# Side-chain edits in a minibinder against a SUKH-3 immunity protein

The starting design is a 64-residue minibinder that lays its β-strands against a SUKH-3 immunity protein from Streptomyces.

Target sequence: MPRLTTPAAIDAWLTEGGWHPGRDVGEDAASEAIAAVVETYRTEGVDIAPSAPAVTFIREHAFVKVLKQADPDDYVEFKPILAFKGQAEDIEELGKSLGTTLFPIGWDTYEGGTFLIDENDRFFYVHWSGNHYLGTGKYAALISLMTDDFKDAEDLYV

Starting design: MRTEVYYRLLKDDGKYATFRHFVVIRIGGKPIIEAEKVDLKISDYIFVPVTVAGKIVYKVTKLN

Predicted structure:
């Protein structure tokens, strides 16, 4: 797994997946992706809505796929989805424990975990085994992801 | 195809433990994850802690 320790390294990595500075998938594409995932969570009885950091992130990054390593089946996809059936209640419980509103912005295809952002621009990772905090701001969070620097989300519970 | 079964502890009252039970099925590396909630009488099982993605979960074996 490449060690990505700077914002410049993160940008190069994102570029390999089709990202570029100033990228915007557009209001229609972003709204469609947001509405689809909101409906998916609603079918599991969980109501979600995007905060401004979530909308900003999705407009810039939606549908970008970036490899975590040489294995083409091990990638991060910045798609707002529900990673597996039954996960929505874990995400709702995390939001309650944090006292914040979480919105999905991507997933890890090998481990099946979901990346989320809250209204304070904090990034989280929900694995079926438990919850992780990645950092505040996109670069801190993606650097933490790519250096395996996952923090315990319980440190932030209210 | 590999199938692994894990239990994430939700609560434990000393006699019964409630878990989210996960069946993780891998075909070519990608997981299919099935989850449900189960109550287990603690005295009927052996719980072996394992670390997955930095979190402690359990493998569970029934006694007898």
């Amino acid at each position: 797994m490449p060690r990505l320790t700077t914002p410049a390294a993160i940008d190069a990595w994102l570029t390999e997946g089709g990202w570029h500075p100033g990228r915007d998938v557009g209001e229609d594409a972003a709204s469609e992706a947001i509405a689809a995932v909101v409906e998916t969570y609603r079918t599991e009885g969980v109501d979600i809505a995007p905060s401004a950091p979530a909308v900003t992130f999705i407009r810039e990054h939606a549908f970008v796929k970036v490899l975590k390593q040489a294995d083409p089946d091990d990638y991060v996809e910045f798609k707002p989805i529900l990673a597996f059936k039954g996960q929505a209640e874990d995400i709702e419980e995390l939001g309650k424990s944090l006292g914040t509103t979480l919105f999905p912005i991507g997933w890890d295809t090998y481990e099946g975990g979901t990346f989320l952002i809250d209204e304070n621009d904090r990034f989280f990772y929900v694995h079926w085994s438990g919850n992780h905090y990645l950092g505040t701001g996109k670069y801190a969070a993606l650097i933490s992801l790519m250096t395996d620097d996952f923090k315990d989300a319980e440190d932030l519970y209210v | 195809m590999r199938t692994e079964v894990y239990y994430r502890l939700l609560k434990d009252d000393g006699k019964y433990a409630t878990f989210r039970h996960f069946v993780v099925i891998r075909i070519g590396g990608k997981p299919i994850i099935e989850a449900e909630k189960v109550d287990l009488k603690i005295s009927d099982y052996i719980f072996v802690p394992v670390t997955v993605a930095g979190k402690i979960v359990y493998k569970v074996t029934k006694l007898n």

Binder residues Tyr6, Phe22, Val24, Ile33, Val52 and Val57 gather around target Trp128. The binder's Arg8 and Arg20 pair with target Asp90, and its Lys55 with target Asp152. Throughout, residues numbered above 64 belong to the target and the rest to the binder. Every structure and every gain, loss or unchanged result is estimated by computation, not measured.

Each candidate makes one edit to the working design, the best so far, and is compared with it.

## Arg8 to Met

Arg8, on strand 1, forms a salt bridge with target Asp90, hydrogen-bonds to the Trp128 backbone and lies against Ser129. With methionine, the candidate is predicted to bind far worse. No reliable pose emerges, plausibly because an uncharged side chain cannot supply those polar anchors.

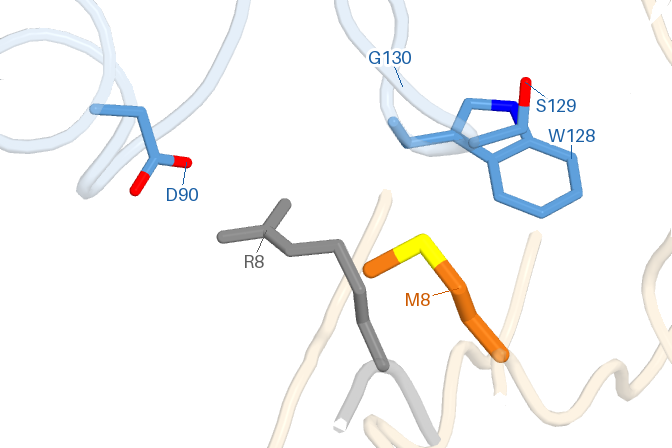
Arg8 (gray) to Met (orange), with target Asp90, Trp128, Ser129 and Gly130 in blue. Dashes in these pictures mark polar contacts in a single prediction; some don't hold up in repeat predictions, and the text doesn't count them.

## Phe22 to Ala

Phe22, on strand 2, rests against target Phe84 and Trp128. The alanine candidate is predicted to bind worse. Ala22 reaches only Trp128, and new contacts elsewhere apparently fail to replace the aromatic packing.

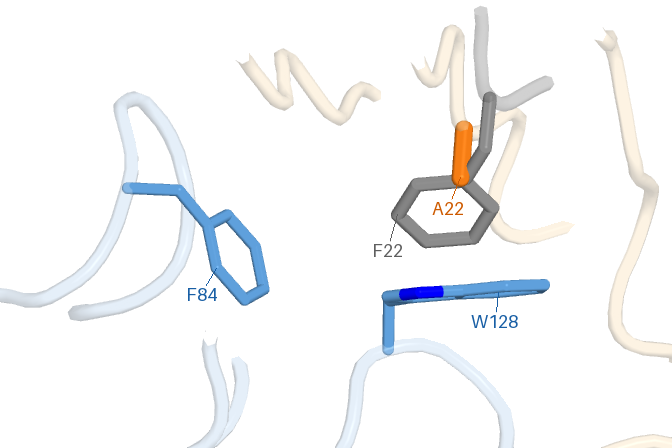
Phe22 to Ala, beside target Phe84 and Trp128.

## Ala53 to Leu

Loop residue Ala53 touches target His127, and its backbone hydrogen-bonds to His132. This candidate is predicted to bind better and becomes the working design. Leucine lacks the hydrogen bond here but meets both Glu111 and His127, so the gain probably comes from covering more surface.

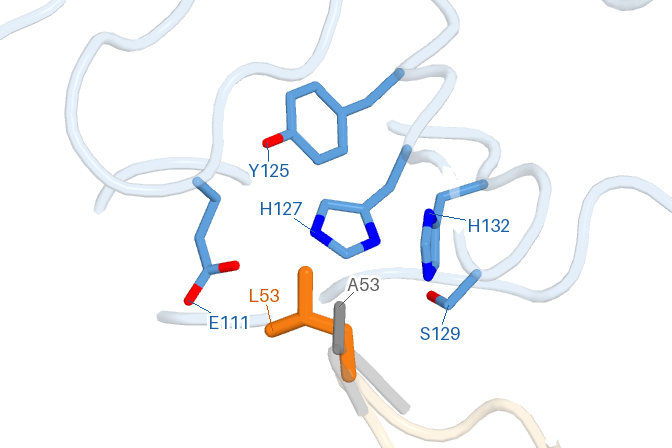
Ala53 to Leu, near target Glu111, His127 and His132.

## Arg20 to Lys

On strand 2, Arg20 now forms salt bridges with the target's helical Glu89 and Asp90 and hydrogen-bonds to the Gly86 backbone. The lysine version is predicted to bind better and is carried forward. Lys20 keeps these interactions and also nestles against Asp90, suggesting that a slimmer cation fits this acidic patch more closely.

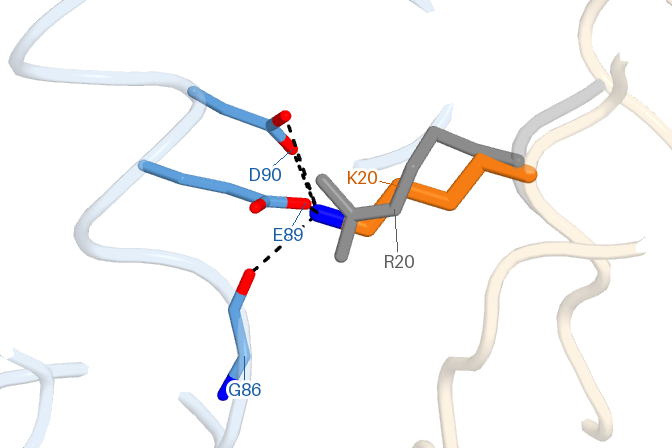
Arg20 to Lys, with target Gly86, Glu89 and Asp90.

## Gly28 to Asn

Gly28, in a loop, only grazes target Asp73. Predicted binding is about the same with asparagine, so glycine stays. Asn28 makes no lasting target contact, which likely explains the indifference.

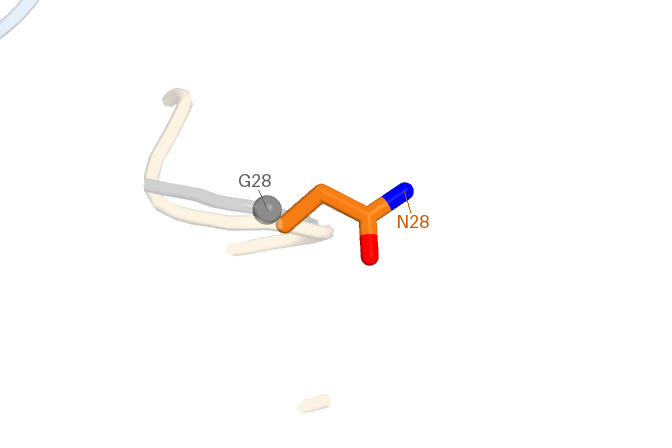
Gly28 to Asn, with no target residue close enough to draw.

## Val52 to Ser

Val52, on strand 4, contacts target Trp128 and Ser129, and its backbone hydrogen-bonds to Ser129. The candidate is predicted to bind worse. Serine retains the hydrogen bond and Trp128 contact but loses the Ser129 packing, while binder Ile33 parts from Trp128. A small polar group may loosen the nonpolar cluster around that ring.

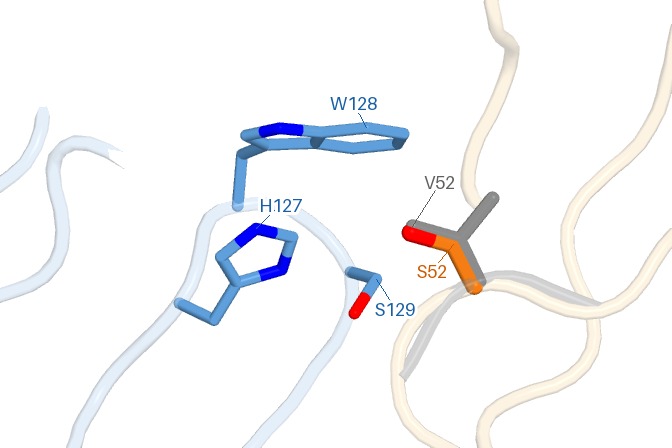
Val52 to Ser, beside target His127, Trp128 and Ser129.

## Val52 to Phe

The same valine, lying against target Trp128 and Ser129, becomes phenylalanine. This candidate is also predicted to bind worse. Phe52 meets His127 and Trp128, binder Ile33 loses Trp128, and binder Leu53 shifts from Glu111 and His127 to His132 and Phe150. The bulky ring seems to displace its neighbors.

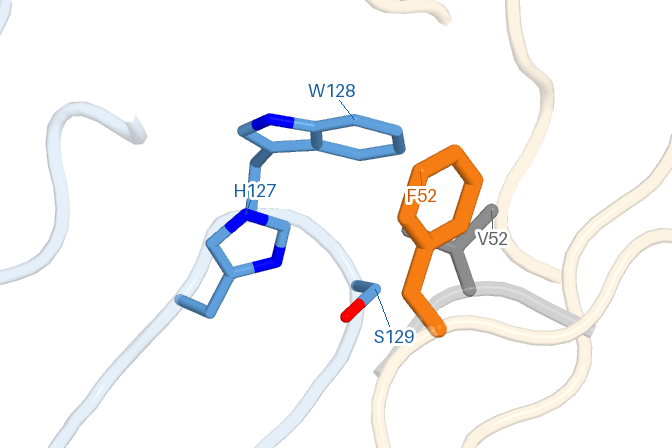
Val52 to Phe, beside target His127, Trp128 and Ser129.

## Leu53 to Met

Leu53 leans on target Glu111 and His127. With methionine the design is predicted to bind about equally well, and leucine remains. Met53 additionally reaches Tyr125, His132 and Phe150 and makes a backbone hydrogen bond to His132. The cost of ordering a flexible chain may offset this wider reach.

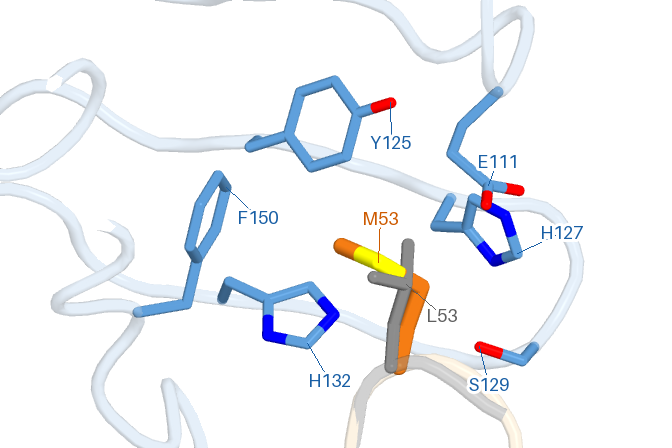
Leu53 to Met, among target Glu111, Tyr125, His127, His132 and Phe150.

## Lys30 to Arg

Lys30, on strand 3, brushes target Tyr75, Trp107 and Thr109. Arginine leaves predicted binding essentially unchanged and is not adopted. It only skims Thr109, so neither cation appears to contribute much here.

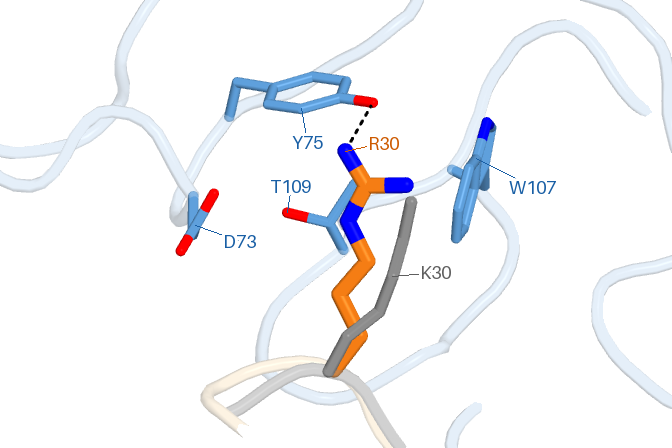
Lys30 to Arg, near target Asp73, Tyr75, Trp107 and Thr109.

## Lys20 to Ser

Lys20 pairs with target Glu89 and Asp90 and hydrogen-bonds to the Gly86 backbone. The serine candidate is predicted to bind worse. Ser20 holds no stable target contact, presumably because it lacks both the length and the charge to engage the acids.

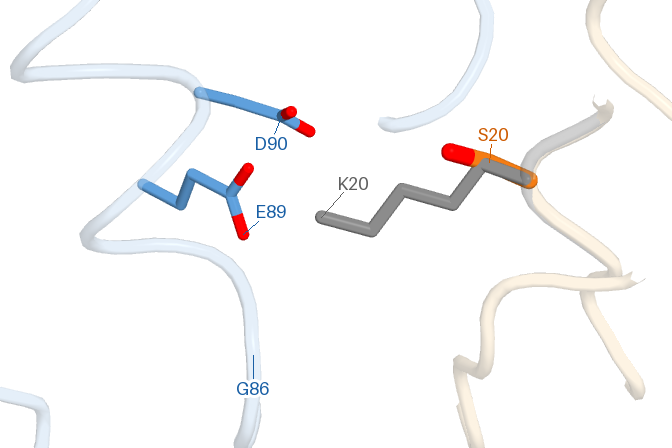
Lys20 to Ser, with target Gly86, Glu89 and Asp90.

## Arg8 to Leu

Leucine replaces the arginine that engages target Asp90, Ser129 and the Trp128 backbone. The result is predicted to bind far worse. Leu8 touches only Ser129, while binder Lys20 loses its bond to Gly86 and binder Lys55 its packing against Asn131. Together with the methionine result, this suggests that nonpolar bulk cannot replace arginine's charge and hydrogen bonding.

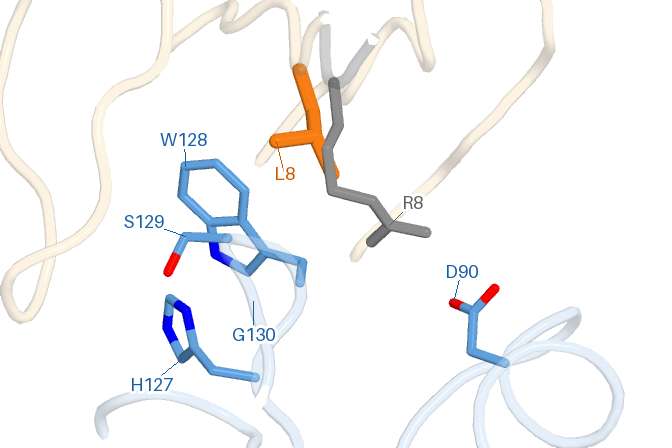
Arg8 to Leu, near target Asp90, Trp128 and Ser129.

## Pro31 to Ala

Pro31, on strand 3, sits against target Tyr110. With alanine the candidate is predicted to bind better, and it becomes the working design. Ala31 trades that contact for a backbone-to-backbone hydrogen bond with Thr109, while binder Lys30 settles against Asp73 and binder Ala35 against Phe84. Proline has no amide hydrogen and restricts the backbone, so removing it probably lets the strand pair with the target.

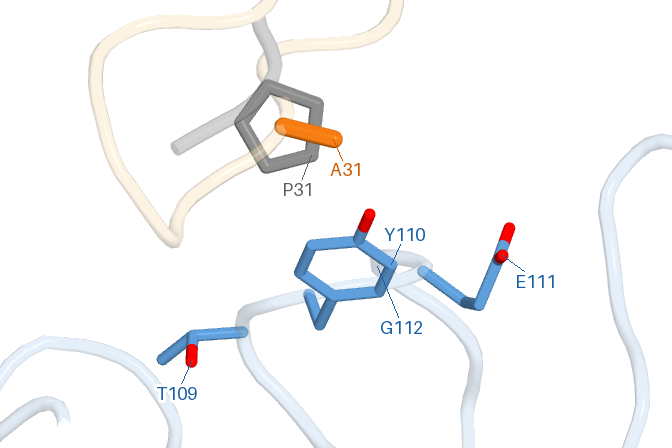
Pro31 to Ala, alongside target Thr109, Tyr110, Glu111 and Gly112.

## Val52 to Met

Val52, still against target Trp128 and Ser129, becomes methionine. The candidate is predicted to bind about the same, so valine is retained. Met52 gives up the Ser129 packing but preserves the backbone hydrogen bond and Trp128 contact. Its unbranched chain may be pliable enough to fit without disturbing its neighbors.

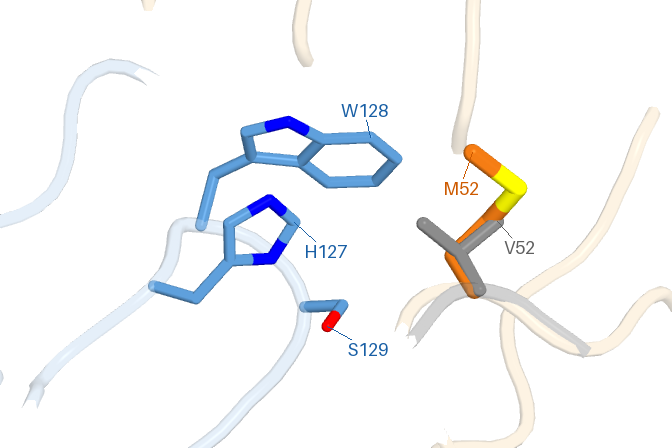
Val52 to Met, beside target His127, Trp128 and Ser129.

## Ala35 to Met

Ala35, on strand 3, touches target Phe84. Predicted binding holds roughly level with methionine, and alanine stays. Met35 contacts Gly86 instead, while binder Lys20 loses its hydrogen bond to that residue, so gain and loss may cancel.

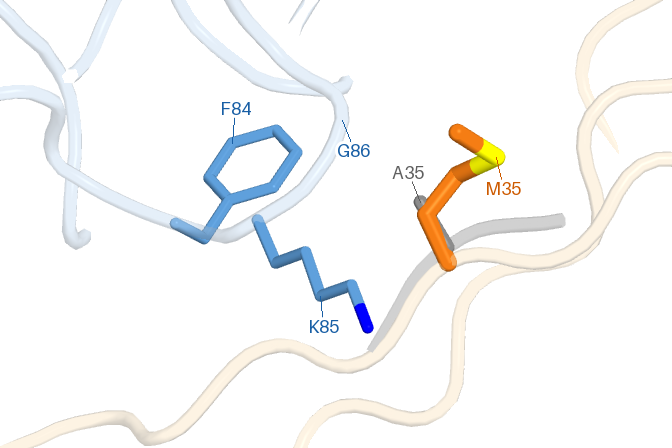
Ala35 to Met, near target Phe84, Lys85 and Gly86.

## Val52 to Leu

Leucine takes the place of valine against target Trp128 and Ser129. This candidate is predicted to bind worse. Leu52 keeps Trp128 and the backbone hydrogen bond but loses the Ser129 packing, just as methionine does, so the contacts do not explain their different outcomes.

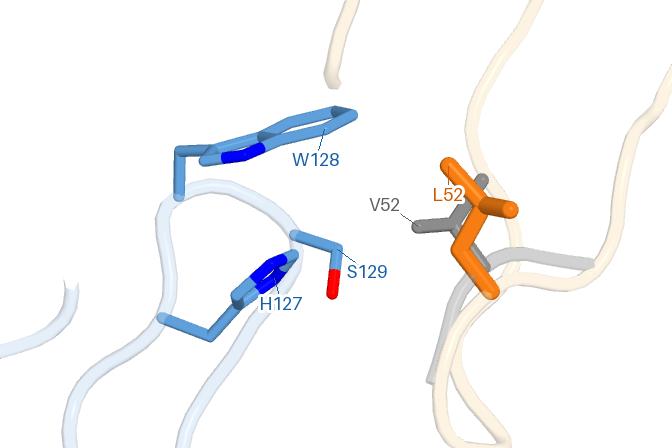
Val52 to Leu, beside target His127, Trp128 and Ser129.

## Lys55 to Leu

Lys55, on strand 5, runs along target Ser129 through His132, hydrogen-bonds to the Asn131 backbone and forms a salt bridge with Asp152. The leucine version is predicted to bind worse. It still meets Ser129, Gly130 and His132 but loses Asn131 and Asp152, which points to the charged tip as the missing feature.

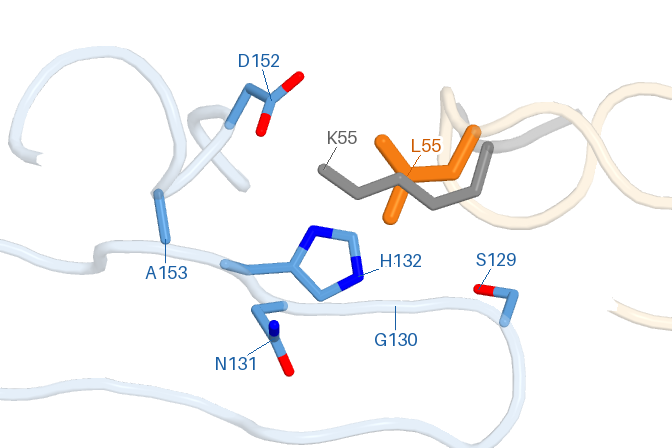
Lys55 to Leu, with target Ser129 through His132 and Asp152.

## Leu53 to Ile

Leu53 now contacts target Glu111, His127 and His132, with a backbone hydrogen bond to His132. The isoleucine candidate is predicted to bind similarly and is not carried forward. Its contacts are identical, suggesting that this loop position tolerates either branching pattern.

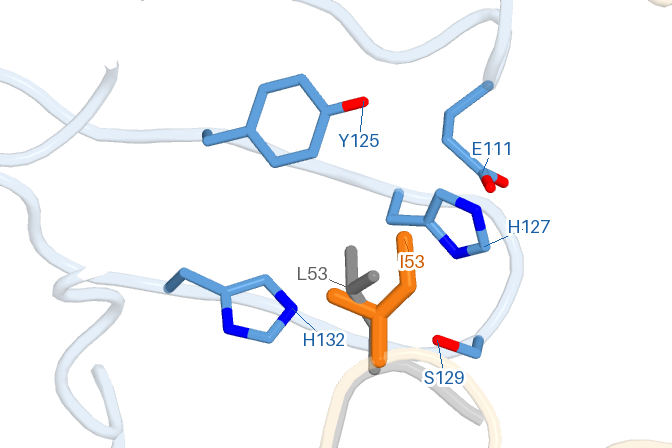
Leu53 to Ile, near target Glu111, His127 and His132.

## Lys30 to Thr

Lys30 now rests against target Asp73 and Thr109. Threonine makes little difference to predicted binding, and lysine stays. Thr30 keeps Thr109 and hydrogen-bonds to the Asp73 backbone, while binder Gly29 gains a backbone-to-backbone bond with Tyr110. These bonds may merely replace ones otherwise made with water.

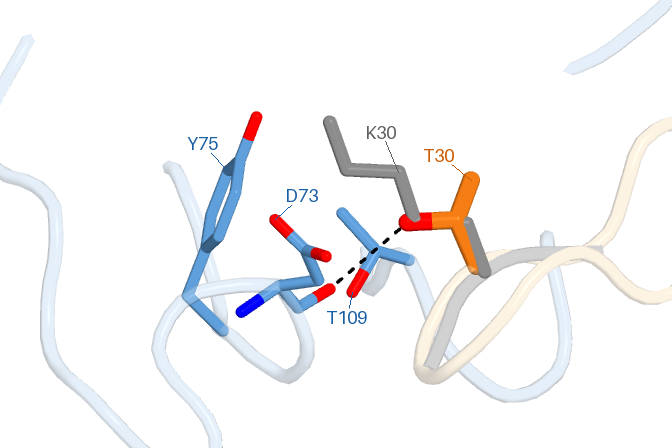
Lys30 to Thr, near target Asp73, Tyr75 and Thr109.

## Ala53 to Leu, Arg20 to Lys and Pro31 to Ala together

The best design overall carries these three edits. Its interface is modelled with confidence, and it is predicted to bind far better than the starting design.

Final design: MRTEVYYRLLKDDGKYATFKHFVVIRIGGKAIIEAEKVDLKISDYIFVPVTVLGKIVYKVTKLN

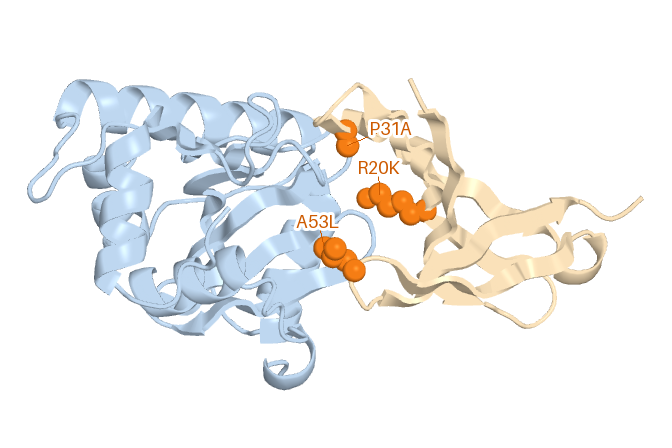
The final complex, with the target pale blue, the binder pale orange, and binder Lys20, Ala31 and Leu53 as orange spheres.

The predictions favor a nonpolar cluster around target Trp128, supported by long, positively charged side chains. On the binder, that means arginine at 8 for Asp90, lysine at 20 for Glu89 and Asp90, and lysine at 55 for Asp152. They also favor phenylalanine at 22 to span Phe84 and Trp128, valine or methionine at 52, and leucine, isoleucine or methionine at 53. Position 31 does better with alanine than proline, probably because its backbone can then pair with Thr109. Positions 28, 30 and 35 tolerate the substitutions tried.

The predictions argue against uncharged replacements at 8, 20 or 55, trimming the ring at 22, and serine, leucine or phenylalanine at 52. Extra contacts alone do not ensure better predicted binding.